# Changing a minibinder against ribosomal protein eL30

The target was archaeal eL30, a protein of the large ribosomal subunit. Its site combined several loops with parts of nearby helices and a strand, and the binder was a helical miniprotein of 73 residues.

Target sequence: MDIDKELRRADRTGEVVLGSKKVLEAIKHGNAKLVLITPNCSDSTTLEINQTTELGKIPTHMYNGTSEDLGLAFGKPFLVSAAAIIDPGNSQILQLGGTISES

Starting binder: GPEEDFSPEELASLLYEATLAVRALKAEGKASLEGVMEIMDEYSDPDNIEAFERAMRLPSFRRRFDEIIRELA

This is the structural model for those sequences.
Amino acid sequence: MDIDKELRRADRTGEVVLGSKKVLEAIKHGNAKLVLITPNCSDSTTLEINQTTELGKIPTHMYNGTSEDLGLAFGKPFLVSAAAIIDPGNSQILQLGGTISES
Amino acid sequence: GPEEDFSPEELASLLYEATLAVRALKAEGKASLEGVMEIMDEYSDPDNIEAFERAMRLPSFRRRFDEIIRELA
Repeated sequence: MDIDKELRRADRTGEVVLGSKKVLEAIKHGNAKLVLITPNCSDSTTLEINQTTELGKIPTHMYNGTSEDLGLAFGKPFLVSAAAIIDPGNSQILQLGGTISES
Repeated sequence: GPEEDFSPEELASLLYEATLAVRALKAEGKASLEGVMEIMDEYSDPDNIEAFERAMRLPSFRRRFDEIIRELA
């Protein structure tokens, strides 16, 4: 799977929120289906996201790139620390979480 | 002192993140410290904005940031 391509497809055809604040909000409201975090996210933010996703039973994927790379995947020329998939749209992105694909 | 709370790598990383935000804001004609902080607050790690605020208390880091604003804005 080309992860960056599927992220762009989810953003274009579904719904994605960007940044750790919006990601945490989406998890807490039960709207997030998959969360991506970056390896250069701080330990405290990573812990908070992982604790929140564990309580909500939401899959978390470590993005294979920095916050800069995640930003570029969504067309942002700055750092994006985390993202949450609210609606995968036509993408296959939920496969990162081991979630059964629906069609 | 408080200046030694940062490694050189941490300061370089914070300055680079700020530079990317300045470049994005210049494209929209509104490069400013306030704009950089808004981008970091919305999209970045909360610890990075806190670290950036502490780094801005260092005269050398503040001077470098001000140079970036002048050169890119």

The site included the target's Leu18 to Lys22, Asn40 to Thr45, Glu68, and the loop from Lys76 to Ser81. Nothing was tested at the bench: all structures and binding effects here came from computation. Each design was compared with the parent sequence, meaning the best one up to that point.

1. The first design changed the binder's Tyr16 to Lys and Tyr43 to Ile. Tyr16 had hydrogen-bonded to the target's Glu68, while Tyr43 had lain against Leu18, Phe78 and Val80 and made backbone hydrogen bonds with Ser81. The pair was predicted to hurt binding badly. No reliable bound structure emerged, and losing either broad aromatic ring could have been responsible.

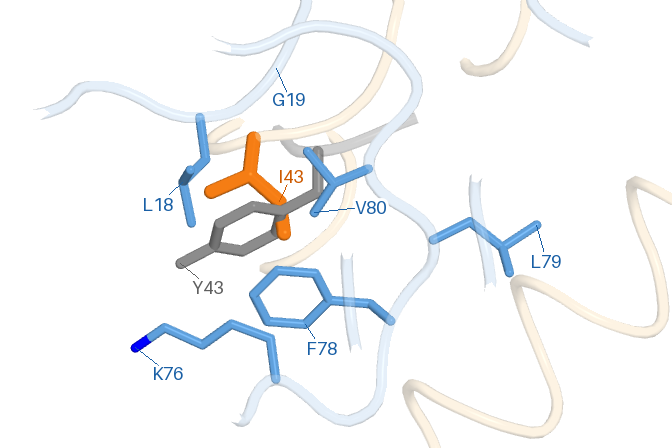
Tyr43 to Ile near the target's Leu18, Phe78 and Val80, with the old side chain gray, the new one orange and target residues blue. Dashes in these pictures mark polar contacts in a single prediction; a bond that most other predictions lack is treated as absent in the text.

2. Ala24 to Gly came with Glu42 to Pro. Ala24 had touched the target's Phe78, and Glu42 had formed a salt bridge with Lys22. Predicted affinity fell steeply, and the binder's placement became uncertain. Glycine and proline both tend to destabilize helices, which may have mattered here.

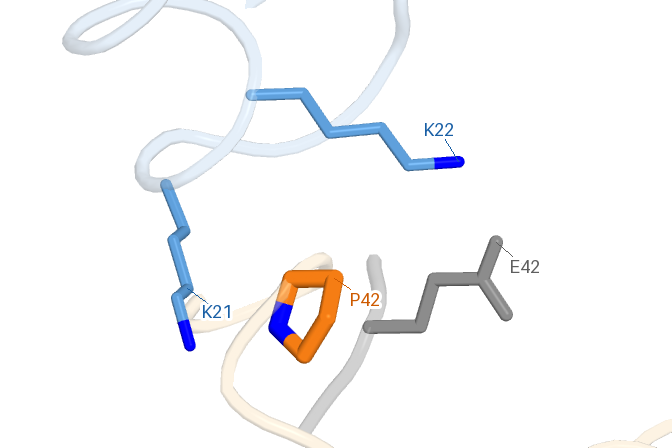
Glu42 to Pro beside the target's Lys21 and Lys22.

3. This design changed Lys26, which had no lasting target contact, to Arg, and Ser44, which had a backbone hydrogen bond to the target's Ser20, to Ala. Predicted binding stayed about the same, and the parent sequence was retained. Arg26 also stayed clear of the target, and Ala44 only grazed Ser20. The binder's Tyr43 lost its contacts with Val80 and Ser81, perhaps offset by new ones with the target's Leu79, Lys21 and Ser20.

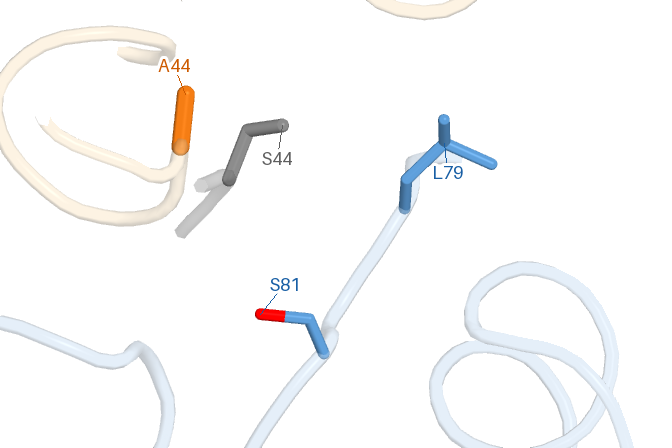
Ser44 to Ala near the target's Leu79 and Ser81.

4. Asp41 to Glu was paired with Asp45 to Ala. Asp41 had formed a salt bridge with the target's Lys21, and Asp45, in a binder loop, had hydrogen-bonded to Ser42 and Thr45. The predicted effect was a large reduction in binding, with no dependable pose. Alanine's side chain cannot make those hydrogen bonds, a plausible but unisolated cause.

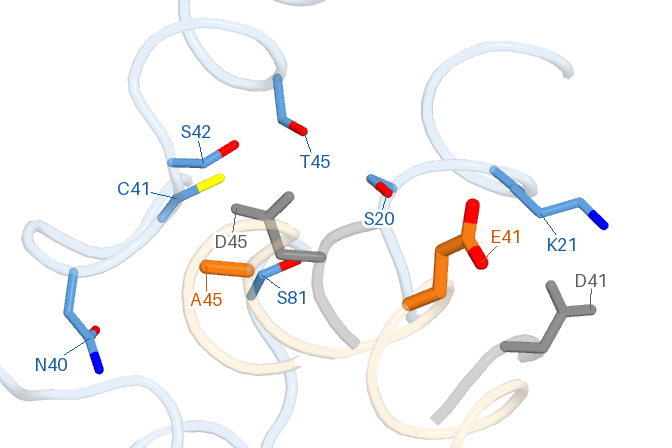
Asp45 to Ala and Asp41 to Glu, with the target's Lys21, Ser42 and Thr45.

5. Next came Tyr16 to Gln and Glu17 to Met, replacing first-helix residues that had rested on the target's Glu68 and Leu79, respectively. These changes were predicted to hurt binding severely, and the complex could not be modelled with confidence. Glutamine can hydrogen-bond, but like the earlier lysine it lacks tyrosine's flat packing surface, which may have counted.

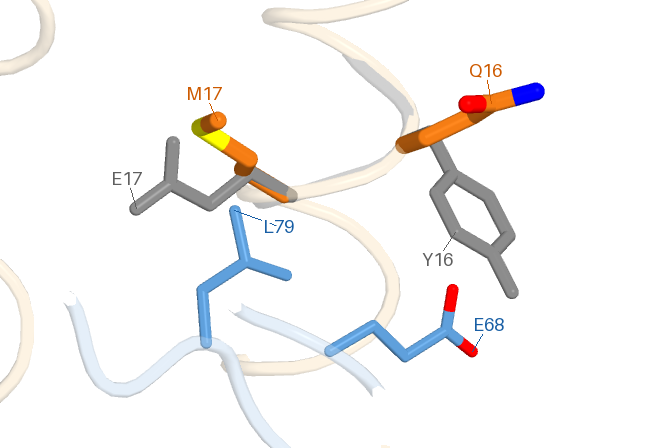
Tyr16 to Gln and Glu17 to Met, laid onto the parent's pose near the target's Glu68 and Leu79.

6. Glu17 to Ala and Ser44 to Ala replaced the residues touching the target's Leu79 and Ser20. Computed affinity moved downward, and no clear pose remained. Since Ala44 had been tolerated in design 3, suspicion fell on shortening Glu17, whose carbon chain can pack against leucine.

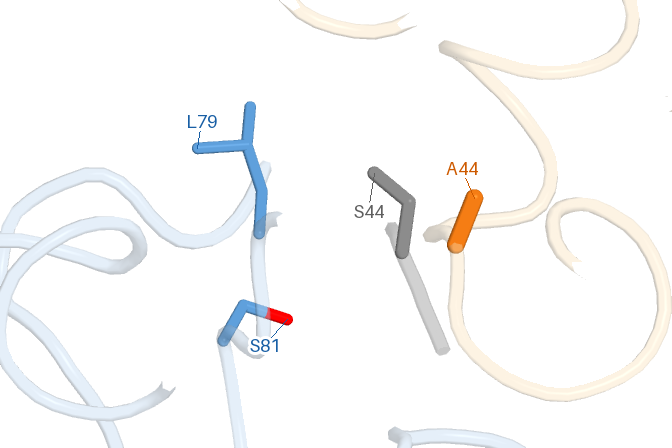
Ser44 to Ala, with the target's Leu79 and Ser81.

7. Ala21, which had only brushed the target's Phe78, became Glu, and Ser44, beside Ser20, became Asn. The pair weakened predicted binding and left the docking uncertain. A charge next to a nonpolar ring may have been unwelcome, though Asn44 could also have contributed.

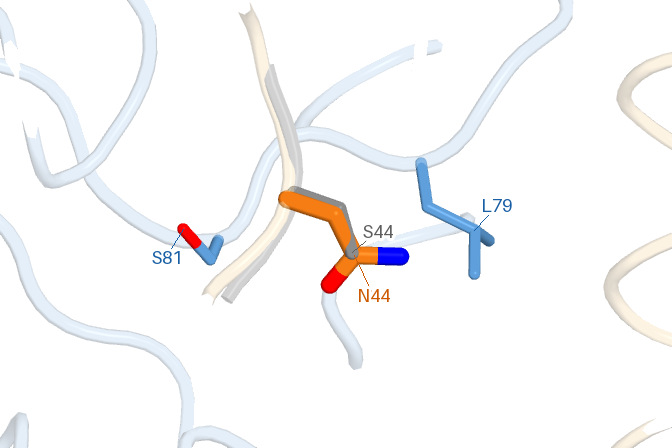
Ser44 to Asn near the target's Leu79 and Ser81.

8. Thr19 to Ser in the first helix came with Glu53 to Lys in the third. Neither old residue had held a steady contact with the target. The predicted effect was an improvement, and both changes entered the parent sequence. The new residues made no steady contacts either, so the interface did not explain the gain.

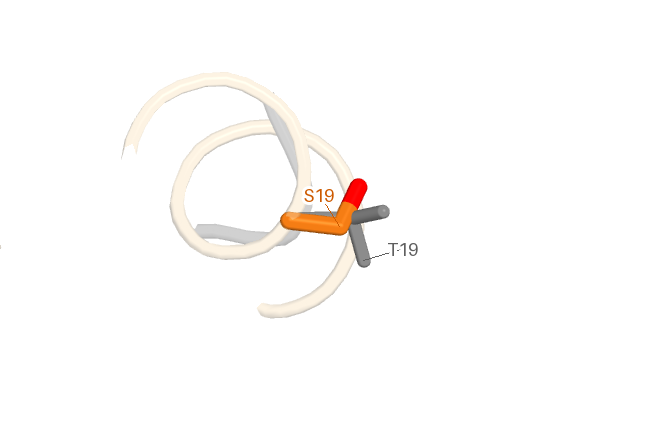
Thr19 to Ser, with no target residue close enough to draw.

9. Tyr43 to Val was combined with Asp47 to His. Tyr43 had covered the target's Leu18, Phe78 and Val80, and Asp47 had hydrogen-bonded to the target's Ser42 and Ser44. The changes were predicted to hurt binding greatly, and no trustworthy pose was found. Valine, like isoleucine, was probably too short to span that nonpolar patch.

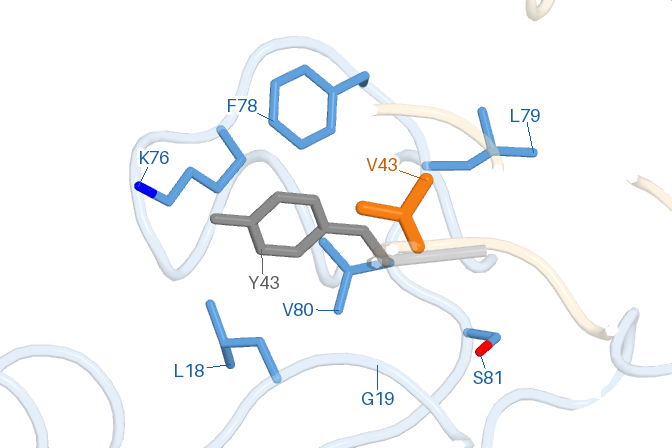
Tyr43 to Val, laid onto the parent's pose near the target's Leu18, Phe78 and Val80.

10. Here the changes were Ala21 to Tyr and Asn48 to Thr, at positions that had lightly touched the target's Phe78 and Leu79, respectively. Predicted affinity dropped sharply. With no settled pose to inspect, one could only suspect that tyrosine was too bulky or that threonine disturbed the third helix.

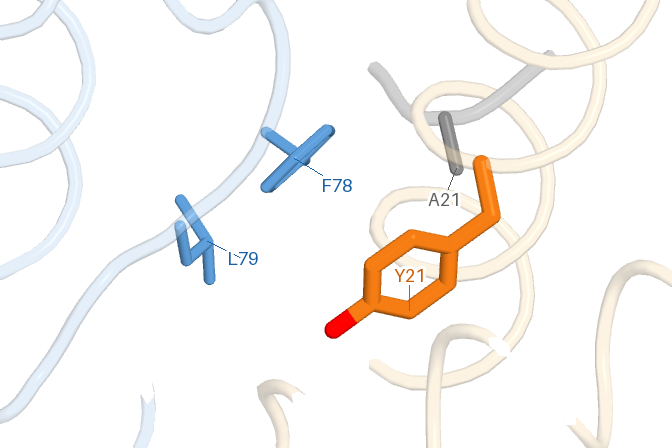
Ala21 to Tyr beside the target's Phe78 and Leu79.

11. Ala21, at the edge of the target's Phe78, became Ile, while Asp47, hydrogen-bonded to the target's Ser42 and Ser44, became Ala. Together they strengthened predicted binding and were carried forward. Ile21 packed against Phe78, whereas Ala47 made only glancing contact with Ser42 and Thr45. A medium nonpolar side chain may have fitted where glutamate and tyrosine had not, and Asp47's hydrogen bonds appeared dispensable in this pairing.

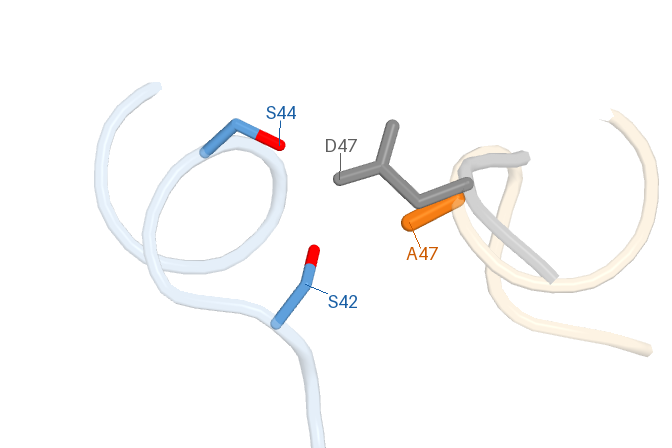
Asp47 to Ala near the target's Ser42 and Ser44.

12. Ala24 to Phe came with Ile49 to Ser. Ala24 had rested on the target's Phe78, and Ile49 had no regular target contact. Predicted binding improved, making this the new parent sequence. Phe24 reached both Pro77 and Phe78, Ser49 stayed off the interface, and the binder's Asp41 lost its salt bridge with Lys21. The ring's wider nonpolar coverage was the likelier source of the gain, though it was not tested alone.

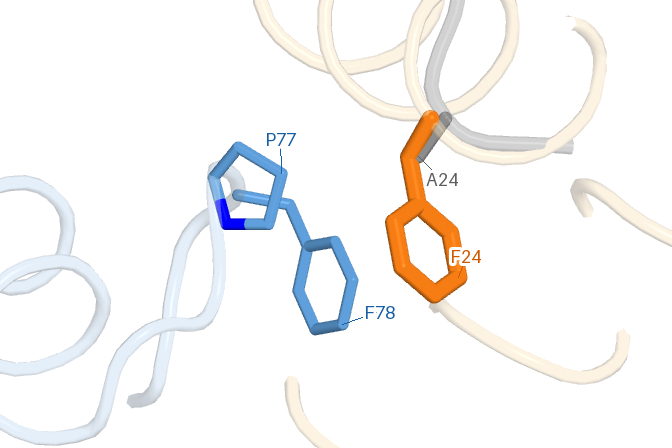
Ala24 to Phe beside the target's Pro77 and Phe78.

13. Glu17 to Phe and Asp45 to Glu altered the contact with the target's Leu79 and the hydrogen bonds to Ser42 and Thr45. The pair was predicted to hurt binding considerably and gave no convincing complex. Either a rigid ring at position 17 or a longer acid at 45 might have spoiled the fit.

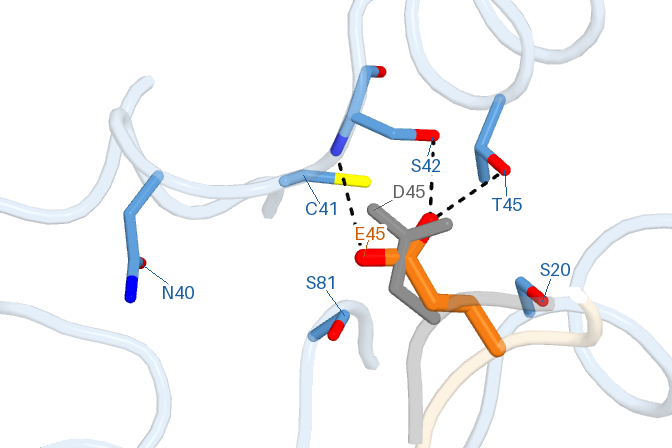
Asp45 to Glu near the target's Ser42 and Thr45.

14. Asp45 to Glu, again facing the target's Ser42 and Thr45, was paired with Glu42 to Ile, at the salt bridge to Lys22. Modelled affinity moved far downward. Glu45 kept the hydrogen bonds and also touched Cys41, while Ile42 merely packed on Lys22. The binder regained the Lys21 salt bridge and added a backbone bond to Ser81, but its Pro46 lost contact with Thr45. The missing charge at position 42 or a loop displaced by Glu45 may have outweighed the additions.

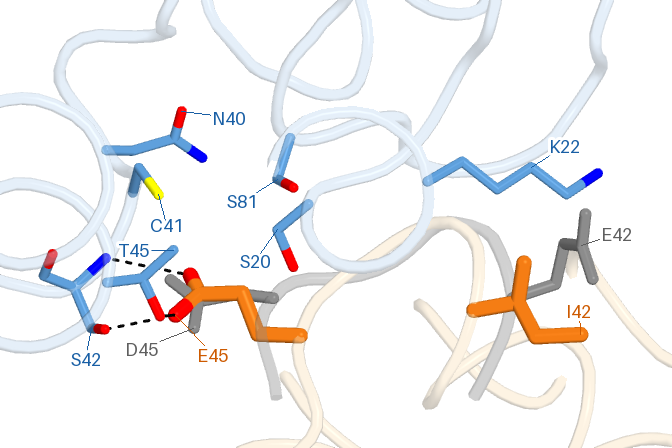
Asp45 to Glu and Glu42 to Ile, with the target's Lys22, Cys41, Ser42 and Thr45.

15. Tyr43, on the target's Leu18, Phe78 and Val80, became Asn, and Ala47, just brushing Ser42, became Lys. This greatly weakened predicted binding. Asn43 kept Phe78 and the backbone bonds to Ser81 but lost Leu18 and Val80. Lys47 packed on Ser42, and the binder's Glu42 lost its salt bridge with Lys22. Backbone bonding apparently could not make up for the lost packing and charge pair.

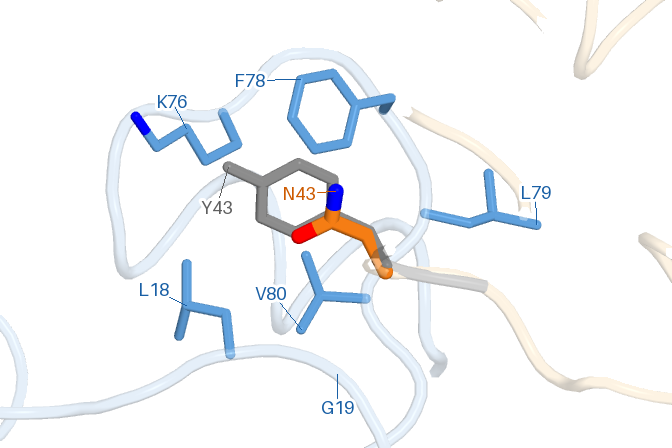
Tyr43 to Asn near the target's Leu18, Phe78 and Val80.

16. Tyr43 to Asp was joined by Ser44 to Ile. Tyr43 had filled the same nonpolar patch, while Ser44 by now only skimmed the target's Ser20, Leu79 and Ser81. The predicted effect was a large reduction in binding, with no credible pose. A short, charged side chain probably suited that patch poorly, and isoleucine may have crowded the loop.

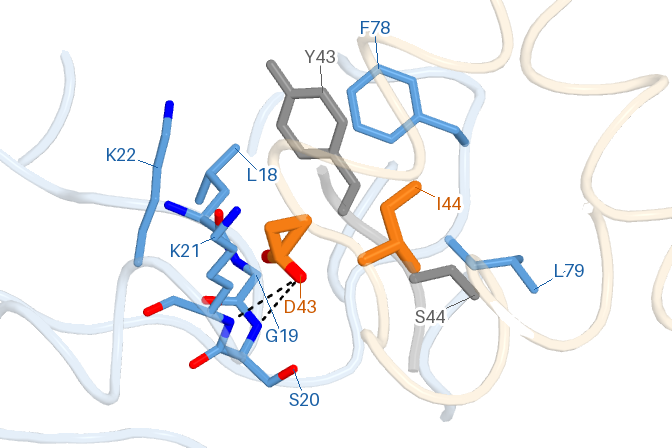
Tyr43 to Asp and Ser44 to Ile, with the target's Leu18, Ser20, Phe78 and Leu79.

Design 12 was the best overall, with a confidently modelled interface and predicted binding far better than at the start. It carried Thr19 to Ser, Ala21 to Ile, Ala24 to Phe, Asp47 to Ala, Ile49 to Ser and Glu53 to Lys.

Final binder: GPEEDFSPEELASLLYEASLIVRFLKAEGKASLEGVMEIMDEYSDPANSEAFKRAMRLPSFRRRFDEIIRELA

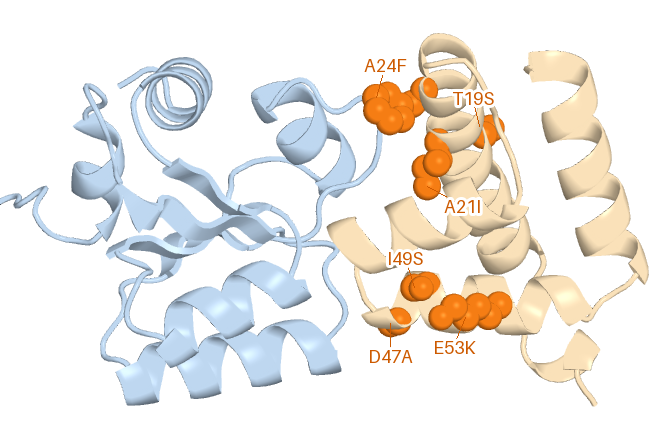
The final complex, with the target pale blue, the binder pale orange and the side chains that differ from the start as orange spheres.

For this target, the predictions favored nonpolar coverage of Phe78, supplied by the binder's Leu20, Ile21, Phe24, Ile39 and Tyr43. A medium aliphatic side chain suited position 21, and an aromatic one at 24 also reached Pro77. Tyr43 extended the coverage to Leu18 and Val80 while its backbone paired with Ser81. Around that core, they favored Tyr16 against the target's Glu68, Glu17 against Leu79, an acid at 42 for Lys22, and a short acid at 45 for Ser42 and Thr45.

Since changes always came in pairs, the warnings applied to combinations. The predictions disfavored every design that replaced Tyr16, Glu17, Glu42, Tyr43 or Asp45, along with those placing glutamate or tyrosine at 21, glycine at 24, histidine or lysine at 47, or a larger side chain at 44.